Designing a minibinder against an Actinomycetaceae SCP domain protein

The target was a bacterial SCP orthologue domain-containing protein from Actinomycetaceae, possibly a single domain of it: MEAIRAYVRGNELSAATRTLATRFALEEFASRHPGKSVEIRIPWVGAVQAVAGPVHTRGTPANVVEMDAETWLALVTGKPTDGQITMSGTRADLSGYLPLFGPVSELPSEE

The starting design was a helical minibinder of 89 residues: SLLAELSKSEKKALAKELIKESDYYKEHYKDISPDELADKYSSEEQLENMIQVLKERKGKEKLKELAKAFEENGMPKIAEAILEQAREN

Predicted starting complex, target first:
Amino acid sequence: MEAIRAYVRGNELSAATRTLATRFALEEFASRHPGKSVEIRIPWVGAVQAVAGPVHTRGTPANVVEMDAETWLALVTGKPTDGQITMSGTRADLSGYLPLFGPVSELPSEE
Amino acid sequence: SLLAELSKSEKKALAKELIKESDYYKEHYKDISPDELADKYSSEEQLENMIQVLKERKGKEKLKELAKAFEENGMPKIAEAILEQAREN
């Protein structure tokens, strides 16, 4: 959570902090939207399966969404981004599930 | 950072070797060559992320081995970039 606060404040993140924030947000998304119909991939950093819906007959996700960590962090925090998002499948649009962390109401106060 | 100072071809060479070591590659891209992936995934951020994850999964000694291999192949600038990143917290 502290890594997400650092990102929202506009701080430049170390690679360690960025990968921690990226993985935290992936797990939070999967927790809020459980399922196996979509796989969200942040290359080299991590991936989750999420969102209820159809899967392939072997149980693999029917939809894949891929983006870099900076794009992902912008989307989950509600910041503008022009980063590229690669989508496979007709149900790979995540816009209805984002952001996870609003600029004001979703972040805990620092103590 | 020393990563930022690498040429485009140096970043691609580093990305190719980092991808070969990646568990993520084995899980998600195994039917695409590391050389092909390095063309797309060799930005400074992606190199930083790959080094960080390799350090987490296999330790600083693996990064030192990779740096040594680059130095032995006449690419000491890449080797120094890896070592600088390995020292970050």

The binder gathered Ile19, Tyr24, Tyr29, Tyr41 and Met50 around Trp44, on a target loop, while its Tyr29 and Tyr41 hydrogen-bonded to target Glu66. Its fourth helix lay against a helical stretch of the target. There, binder Glu48 and Glu56 formed salt bridges with target Arg18 and Arg23, respectively, and binder Asn49 hydrogen-bonded to Arg18.

Every structure and outcome here reflects how a structure prediction model saw the interface, and none was measured in a laboratory.

1. Mutating binder glutamine 46 to lysine made computed binding go down. The glutamine, in the fourth helix, had only grazed target Trp44, yet with lysine the binder could not be placed reliably. A positive charge may have been unwelcome there, though so light a contact explained little.

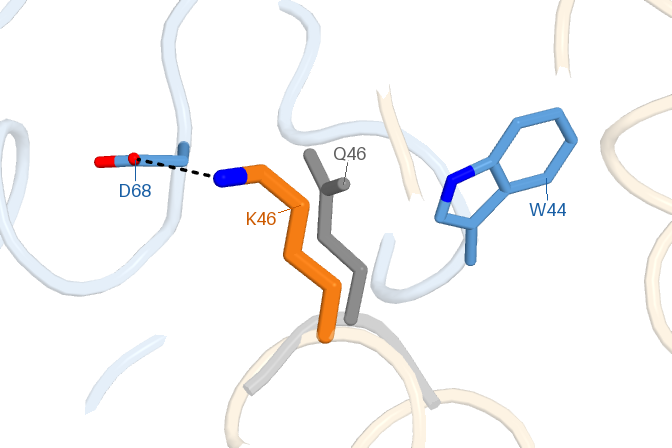
Binder glutamine 46 to lysine near target Trp44 and Asp68, with the old side chain gray, the new one orange and target residues blue. Throughout, dashed lines are the polar contacts of just the one model drawn; some don't hold up in repeat predictions, and the text doesn't count them.

2. Changing binder tyrosine 24 to serine and glutamate 56 to tyrosine was predicted to be harmful. Tyr24, in the second helix, had rested against target Ile42, Pro43, Trp44 and Gly46, and Glu56 had paired with target Arg23. The binder's position became uncertain, which could have reflected the loss of the ring, the charge or both.

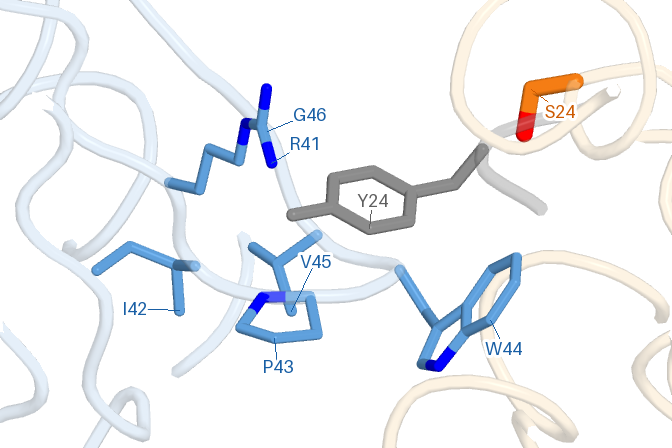
Binder tyrosine 24 to serine, with target residues Arg41 through Gly46.

3. With binder histidine 28 mutated to phenylalanine, the modelled interface improved. The histidine, in the second helix, had scarcely reached target strand residues Glu39, Arg41 and Ala47, whereas phenylalanine settled against them. Its larger, nonpolar ring probably covered the alanine and the carbon stems of the charged side chains better. Although binder Tyr24 lost contact with target Gly46, and binder Glu45 its hydrogen bond to target Ala69, this design became the running best.

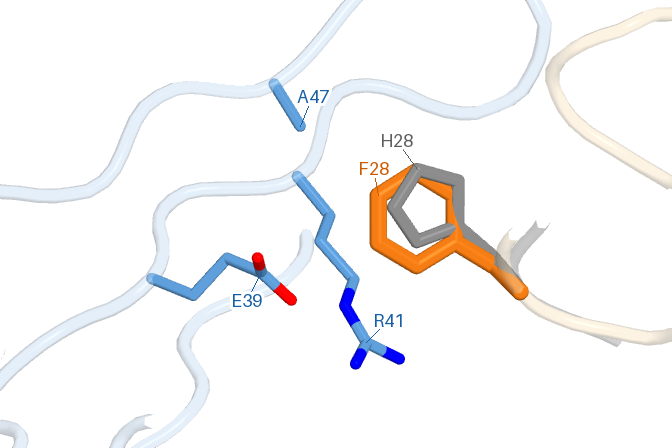
Binder histidine 28 to phenylalanine, with target Glu39, Arg41 and Ala47.

4. Binder serine 22 to methionine, together with tyrosine 41 to methionine, sent computed binding sharply down. Both sat in loops: Ser22 had brushed target Trp44, while Tyr41 had lain against target Pro43 and Trp44 and hydrogen-bonded to Glu66. No dependable arrangement of the complex emerged. Methionine lacks tyrosine's ring and hydroxyl, but added bulk at position 22 could also have contributed.

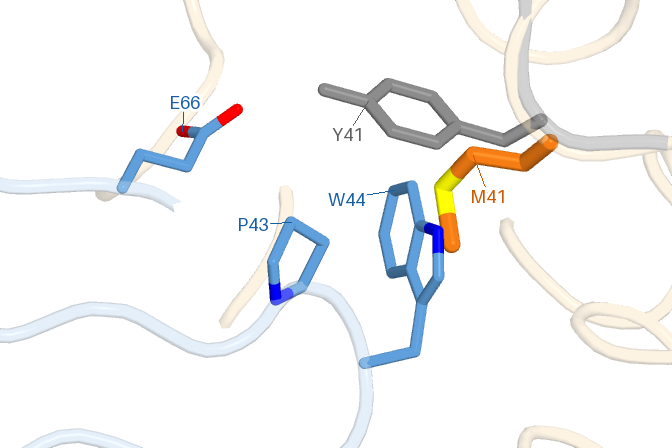
Binder tyrosine 41 to methionine, laid onto the earlier design's pose, with target Pro43, Trp44 and Glu66.

5. The next design combined binder serine 22 to threonine with phenylalanine 28 to leucine, and the modelled interface deteriorated greatly. The binder no longer had a clear seat. Leucine may have fitted target Glu39, Arg41 and Ala47 less well than a flat ring, or the branched threonine may have disturbed the binder loop beside target Trp44.

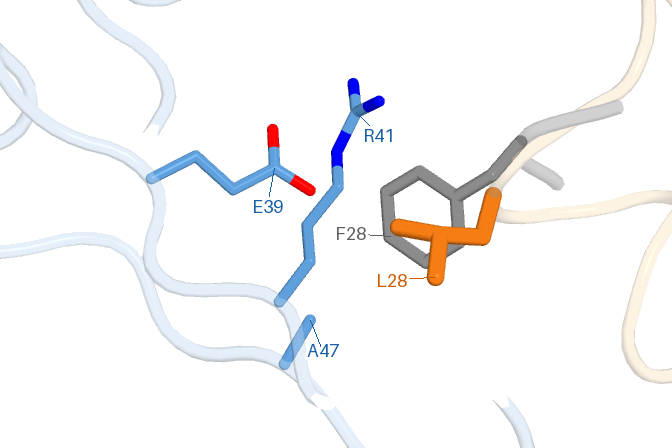
Binder phenylalanine 28 to leucine, with target Glu39, Arg41 and Ala47.

6. Mutating binder asparagine 49 to tryptophan was predicted to be very harmful. From the fourth helix, the asparagine had hydrogen-bonded to target Arg18 and nestled against Thr19 and Val45. With tryptophan, the prediction gave no trustworthy placement, suggesting that the large ring had too little room between the target's helix and strand.

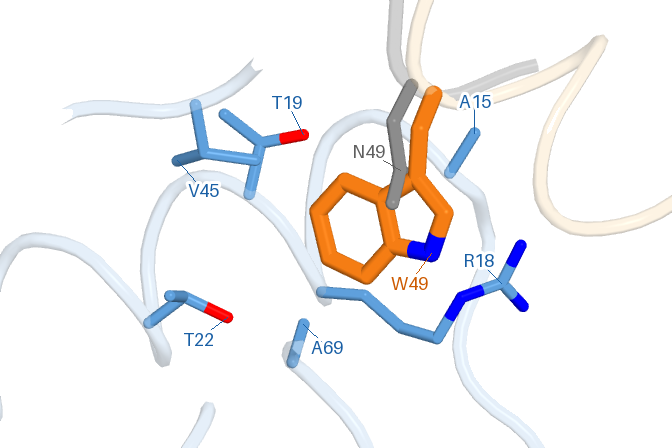
Binder asparagine 49 to tryptophan, with target residues including Arg18, Thr19 and Val45.

7. When binder methionine 50 was changed to lysine, computed binding went down steeply. The methionine had been part of the nonpolar lining around target Trp44, and the new design could not be positioned with confidence. Lysine is similarly long and flexible, so the likely difficulty was burying its charge.

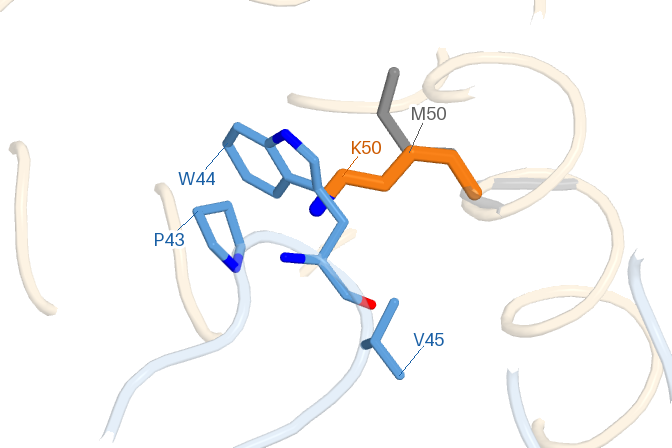
Binder methionine 50 to lysine, laid onto the earlier design's pose, with target Pro43, Trp44 and Val45.

8. Binder phenylalanine 28 to asparagine made the modelled interface deteriorate. Where the ring had covered target Glu39, Arg41 and Ala47, asparagine kept no steady contact, probably being too short and polar. Elsewhere, binder Glu45 regained its hydrogen bond to the backbone of target Ala69, but binder Asn49 and Gln52 slipped off target Thr19.

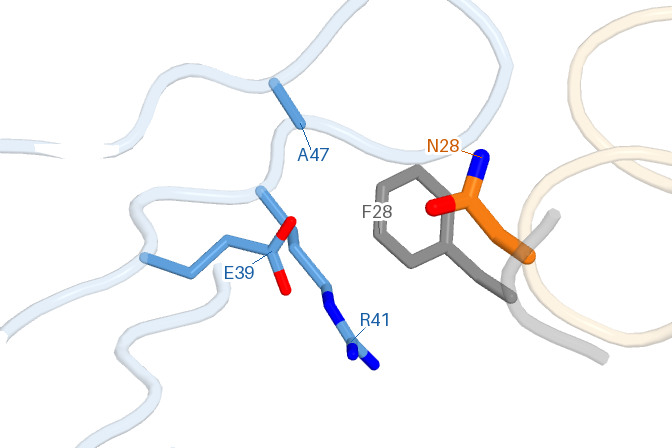
Binder phenylalanine 28 to asparagine, with target Glu39, Arg41 and Ala47.

9. Changing binder glutamate 48 to tryptophan brought a large fall in computed binding. The mutation removed the salt bridge to target Arg18 and left the binder's placement unresolved. Tryptophan can stack against arginine, but here a bulky neutral ring was apparently no substitute for a negative charge.

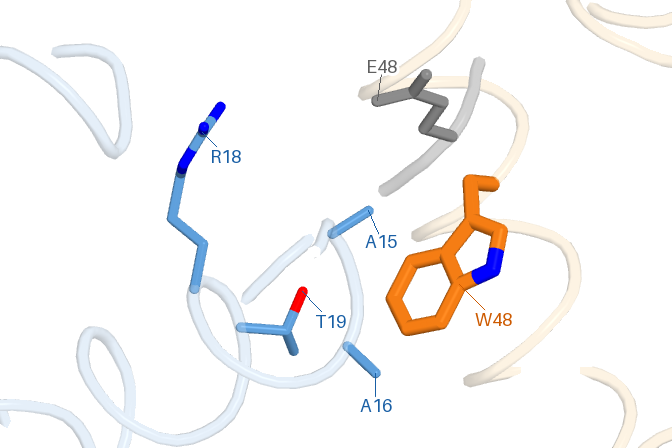
Binder glutamate 48 to tryptophan, with target Ala15, Ala16, Arg18 and Thr19.

10. Together, binder phenylalanine 28 to tyrosine and glutamate 61 to asparagine were predicted to be harmless, with no clear gain. Tyrosine covered target Glu39, Arg41 and Ala47 as phenylalanine had, suggesting that their shared six-membered ring was what mattered. Position 61, in the fifth helix, made no lasting target contact in either form. The running best kept Phe28 and Glu61.

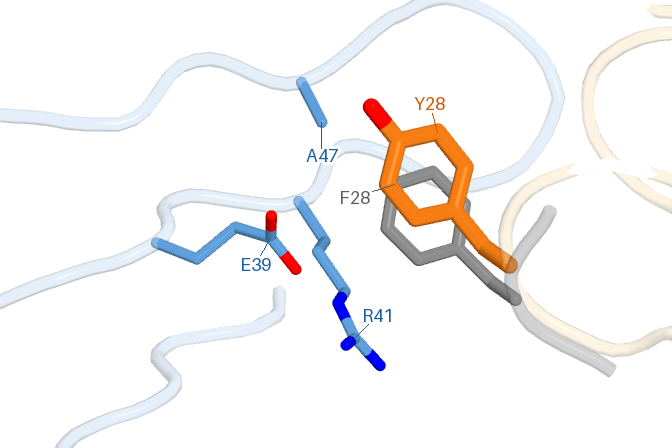
Binder phenylalanine 28 to tyrosine, with target Glu39, Arg41 and Ala47.

11. Binder tyrosine 25 to arginine, paired with glutamine 52 to valine, made computed binding go up. Position 25, in the second helix, only skimmed target Trp44 before and after. Valine met target Ala15, Ala16 and Thr19 as glutamine had, perhaps suiting their methyl groups better. Binder Tyr24 gained hydrogen bonds to the backbone of target Ile42 and Gly46, while binder Asn49 lost touch with target Thr19. Neither mutation could be credited alone, and both entered the running best.

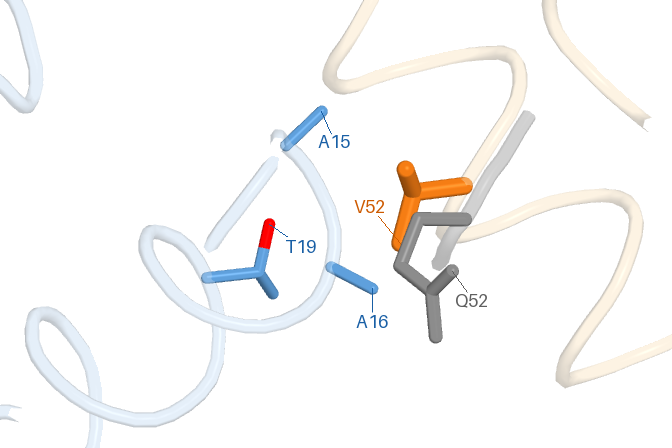
Binder glutamine 52 to valine, with target Ala15, Ala16 and Thr19.

12. After binder glutamate 48 was mutated to histidine, the modelled interface deteriorated severely. Histidine leaned on target Ala15, the salt bridge to target Arg18 disappeared, and binder Glu45 lost its packing against target Arg18 and Ala69. Histidine is mostly uncharged, so this result, like that for tryptophan, pointed to a need for an acid here.

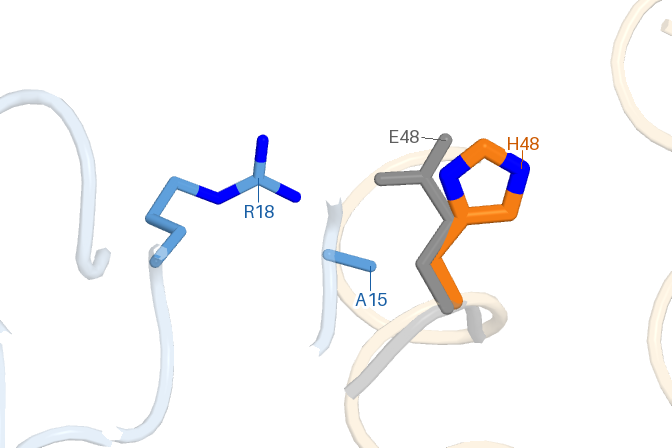
Binder glutamate 48 to histidine, with target Ala15 and Arg18.

13. A design with binder tyrosine 41 to methionine and methionine 50 to isoleucine saw computed binding go down. Met41 still lay against target Pro43 and Trp44 but lacked the hydrogen bond to Glu66, while Ile50 stayed in contact with Trp44. Binder Tyr24 also lost its hydrogen bond to target Gly46. Either the missing hydroxyl or isoleucine's branched shape could have been responsible.

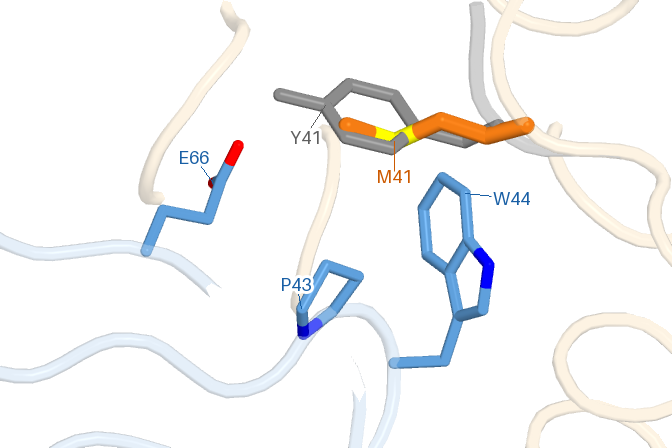
Binder tyrosine 41 to methionine, with target Pro43, Trp44 and Glu66.

14. Combining binder asparagine 49 to serine with methionine 50 to isoleucine was predicted to be harmful. Asparagine had hydrogen-bonded to target Arg18 and pressed on Val45, whereas serine made only glancing contacts with these and with Pro43 and Trp44. Ile50 remained against target Trp44. New backbone hydrogen bonds appeared elsewhere, but binder Tyr24 lost its packing on target Val45 and its bond to Gly46, as in the previous design containing Ile50.

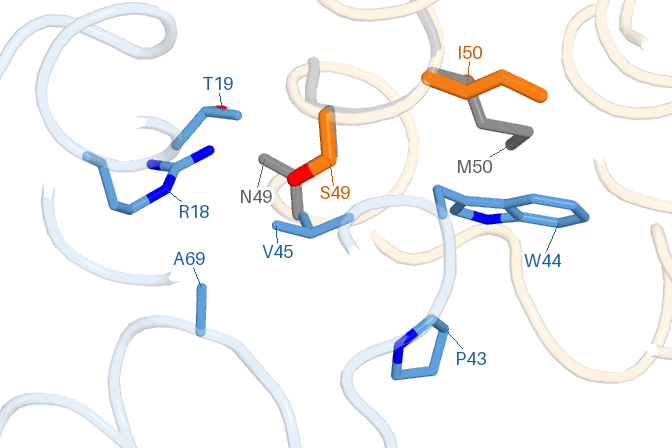
Binder asparagine 49 to serine and methionine 50 to isoleucine, with target residues including Arg18, Trp44 and Val45.

15. With binder asparagine 49 to serine alone, the modelled interface improved. Serine gave up the packing on target Val45 but kept the hydrogen bond to Arg18. Backbone hydrogen bonds formed between binder Tyr41 and target Trp44, and between binder Glu45 and target Arg18, perhaps because the smaller side chain allowed a closer fit. This became the running best. It differed from design 14 only at position 50, implicating isoleucine in that result.

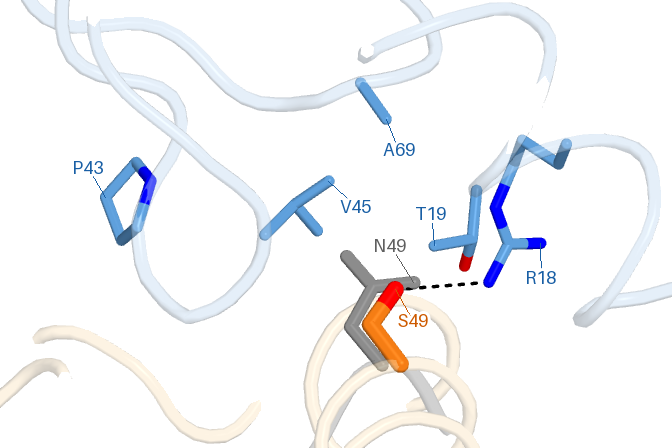
Binder asparagine 49 to serine, with target residues including Arg18, Thr19 and Val45.

16. Mutating binder isoleucine 19 to tryptophan and glutamate 48 to tryptophan drove computed binding far down. Ile19, in the first helix, had flanked target Trp44, and Glu48 had paired with target Arg18. No convincing placement remained. Tryptophan at position 48 had already been very harmful in the prediction for design 9, so the effect at position 19 stayed unknown.

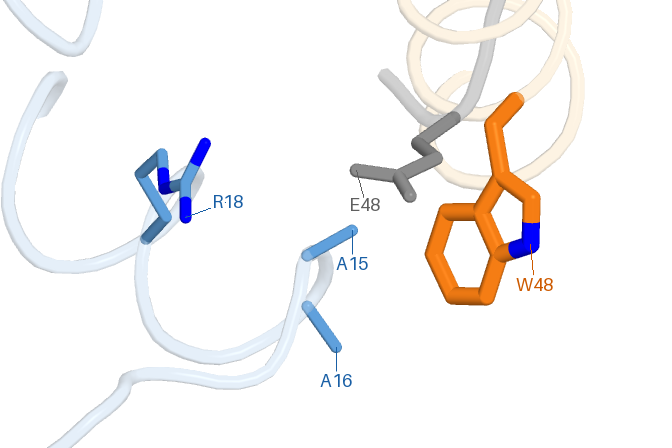
Binder glutamate 48 to tryptophan, with target Ala15, Ala16 and Arg18.

Design 15 was the best overall, with a confidently modelled interface and computed binding far above that of the start. It carried tyrosine 25 to arginine, histidine 28 to phenylalanine, asparagine 49 to serine and glutamine 52 to valine.

Its sequence was: SLLAELSKSEKKALAKELIKESDYRKEFYKDISPDELADKYSSEEQLESMIVVLKERKGKEKLKELAKAFEENGMPKIAEAILEQAREN

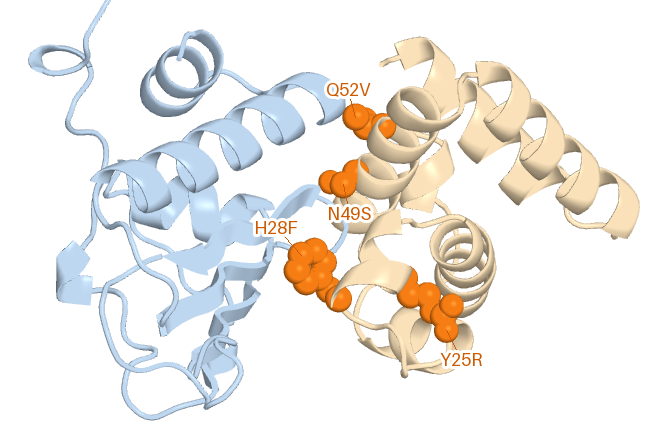
The whole final complex, with the target pale blue, the binder pale orange and side chains that differ from the start as orange spheres.

Against this target, the predictions favored an aromatic and nonpolar enclosure for Trp44, built mainly from binder Ile19, Tyr24, Tyr29, Leu37, Tyr41 and Met50. The tyrosines also supplied hydrogen bonds to target Glu66 and the backbone of Gly46. Nearby, phenylalanine or tyrosine at binder position 28 best covered target Glu39, Arg41 and Ala47.

Along the binder's fourth helix, the predictions favored glutamate at 48 and a small hydrogen-bonding residue at 49, both engaging target Arg18, while binder Glu56 retained its salt bridge to target Arg23. A compact valine at binder position 52, facing target Ala15, Ala16 and Thr19, was favored in combination with binder Arg25.

The binder changes they disfavored were lysine at 46 or 50, isoleucine at 50 alongside Ser49, a short polar residue at 28, a bulky ring at 49 and loss of the acid at 48. Designs that replaced binder Tyr24 or Tyr41 also fared worse, although each carried a second mutation.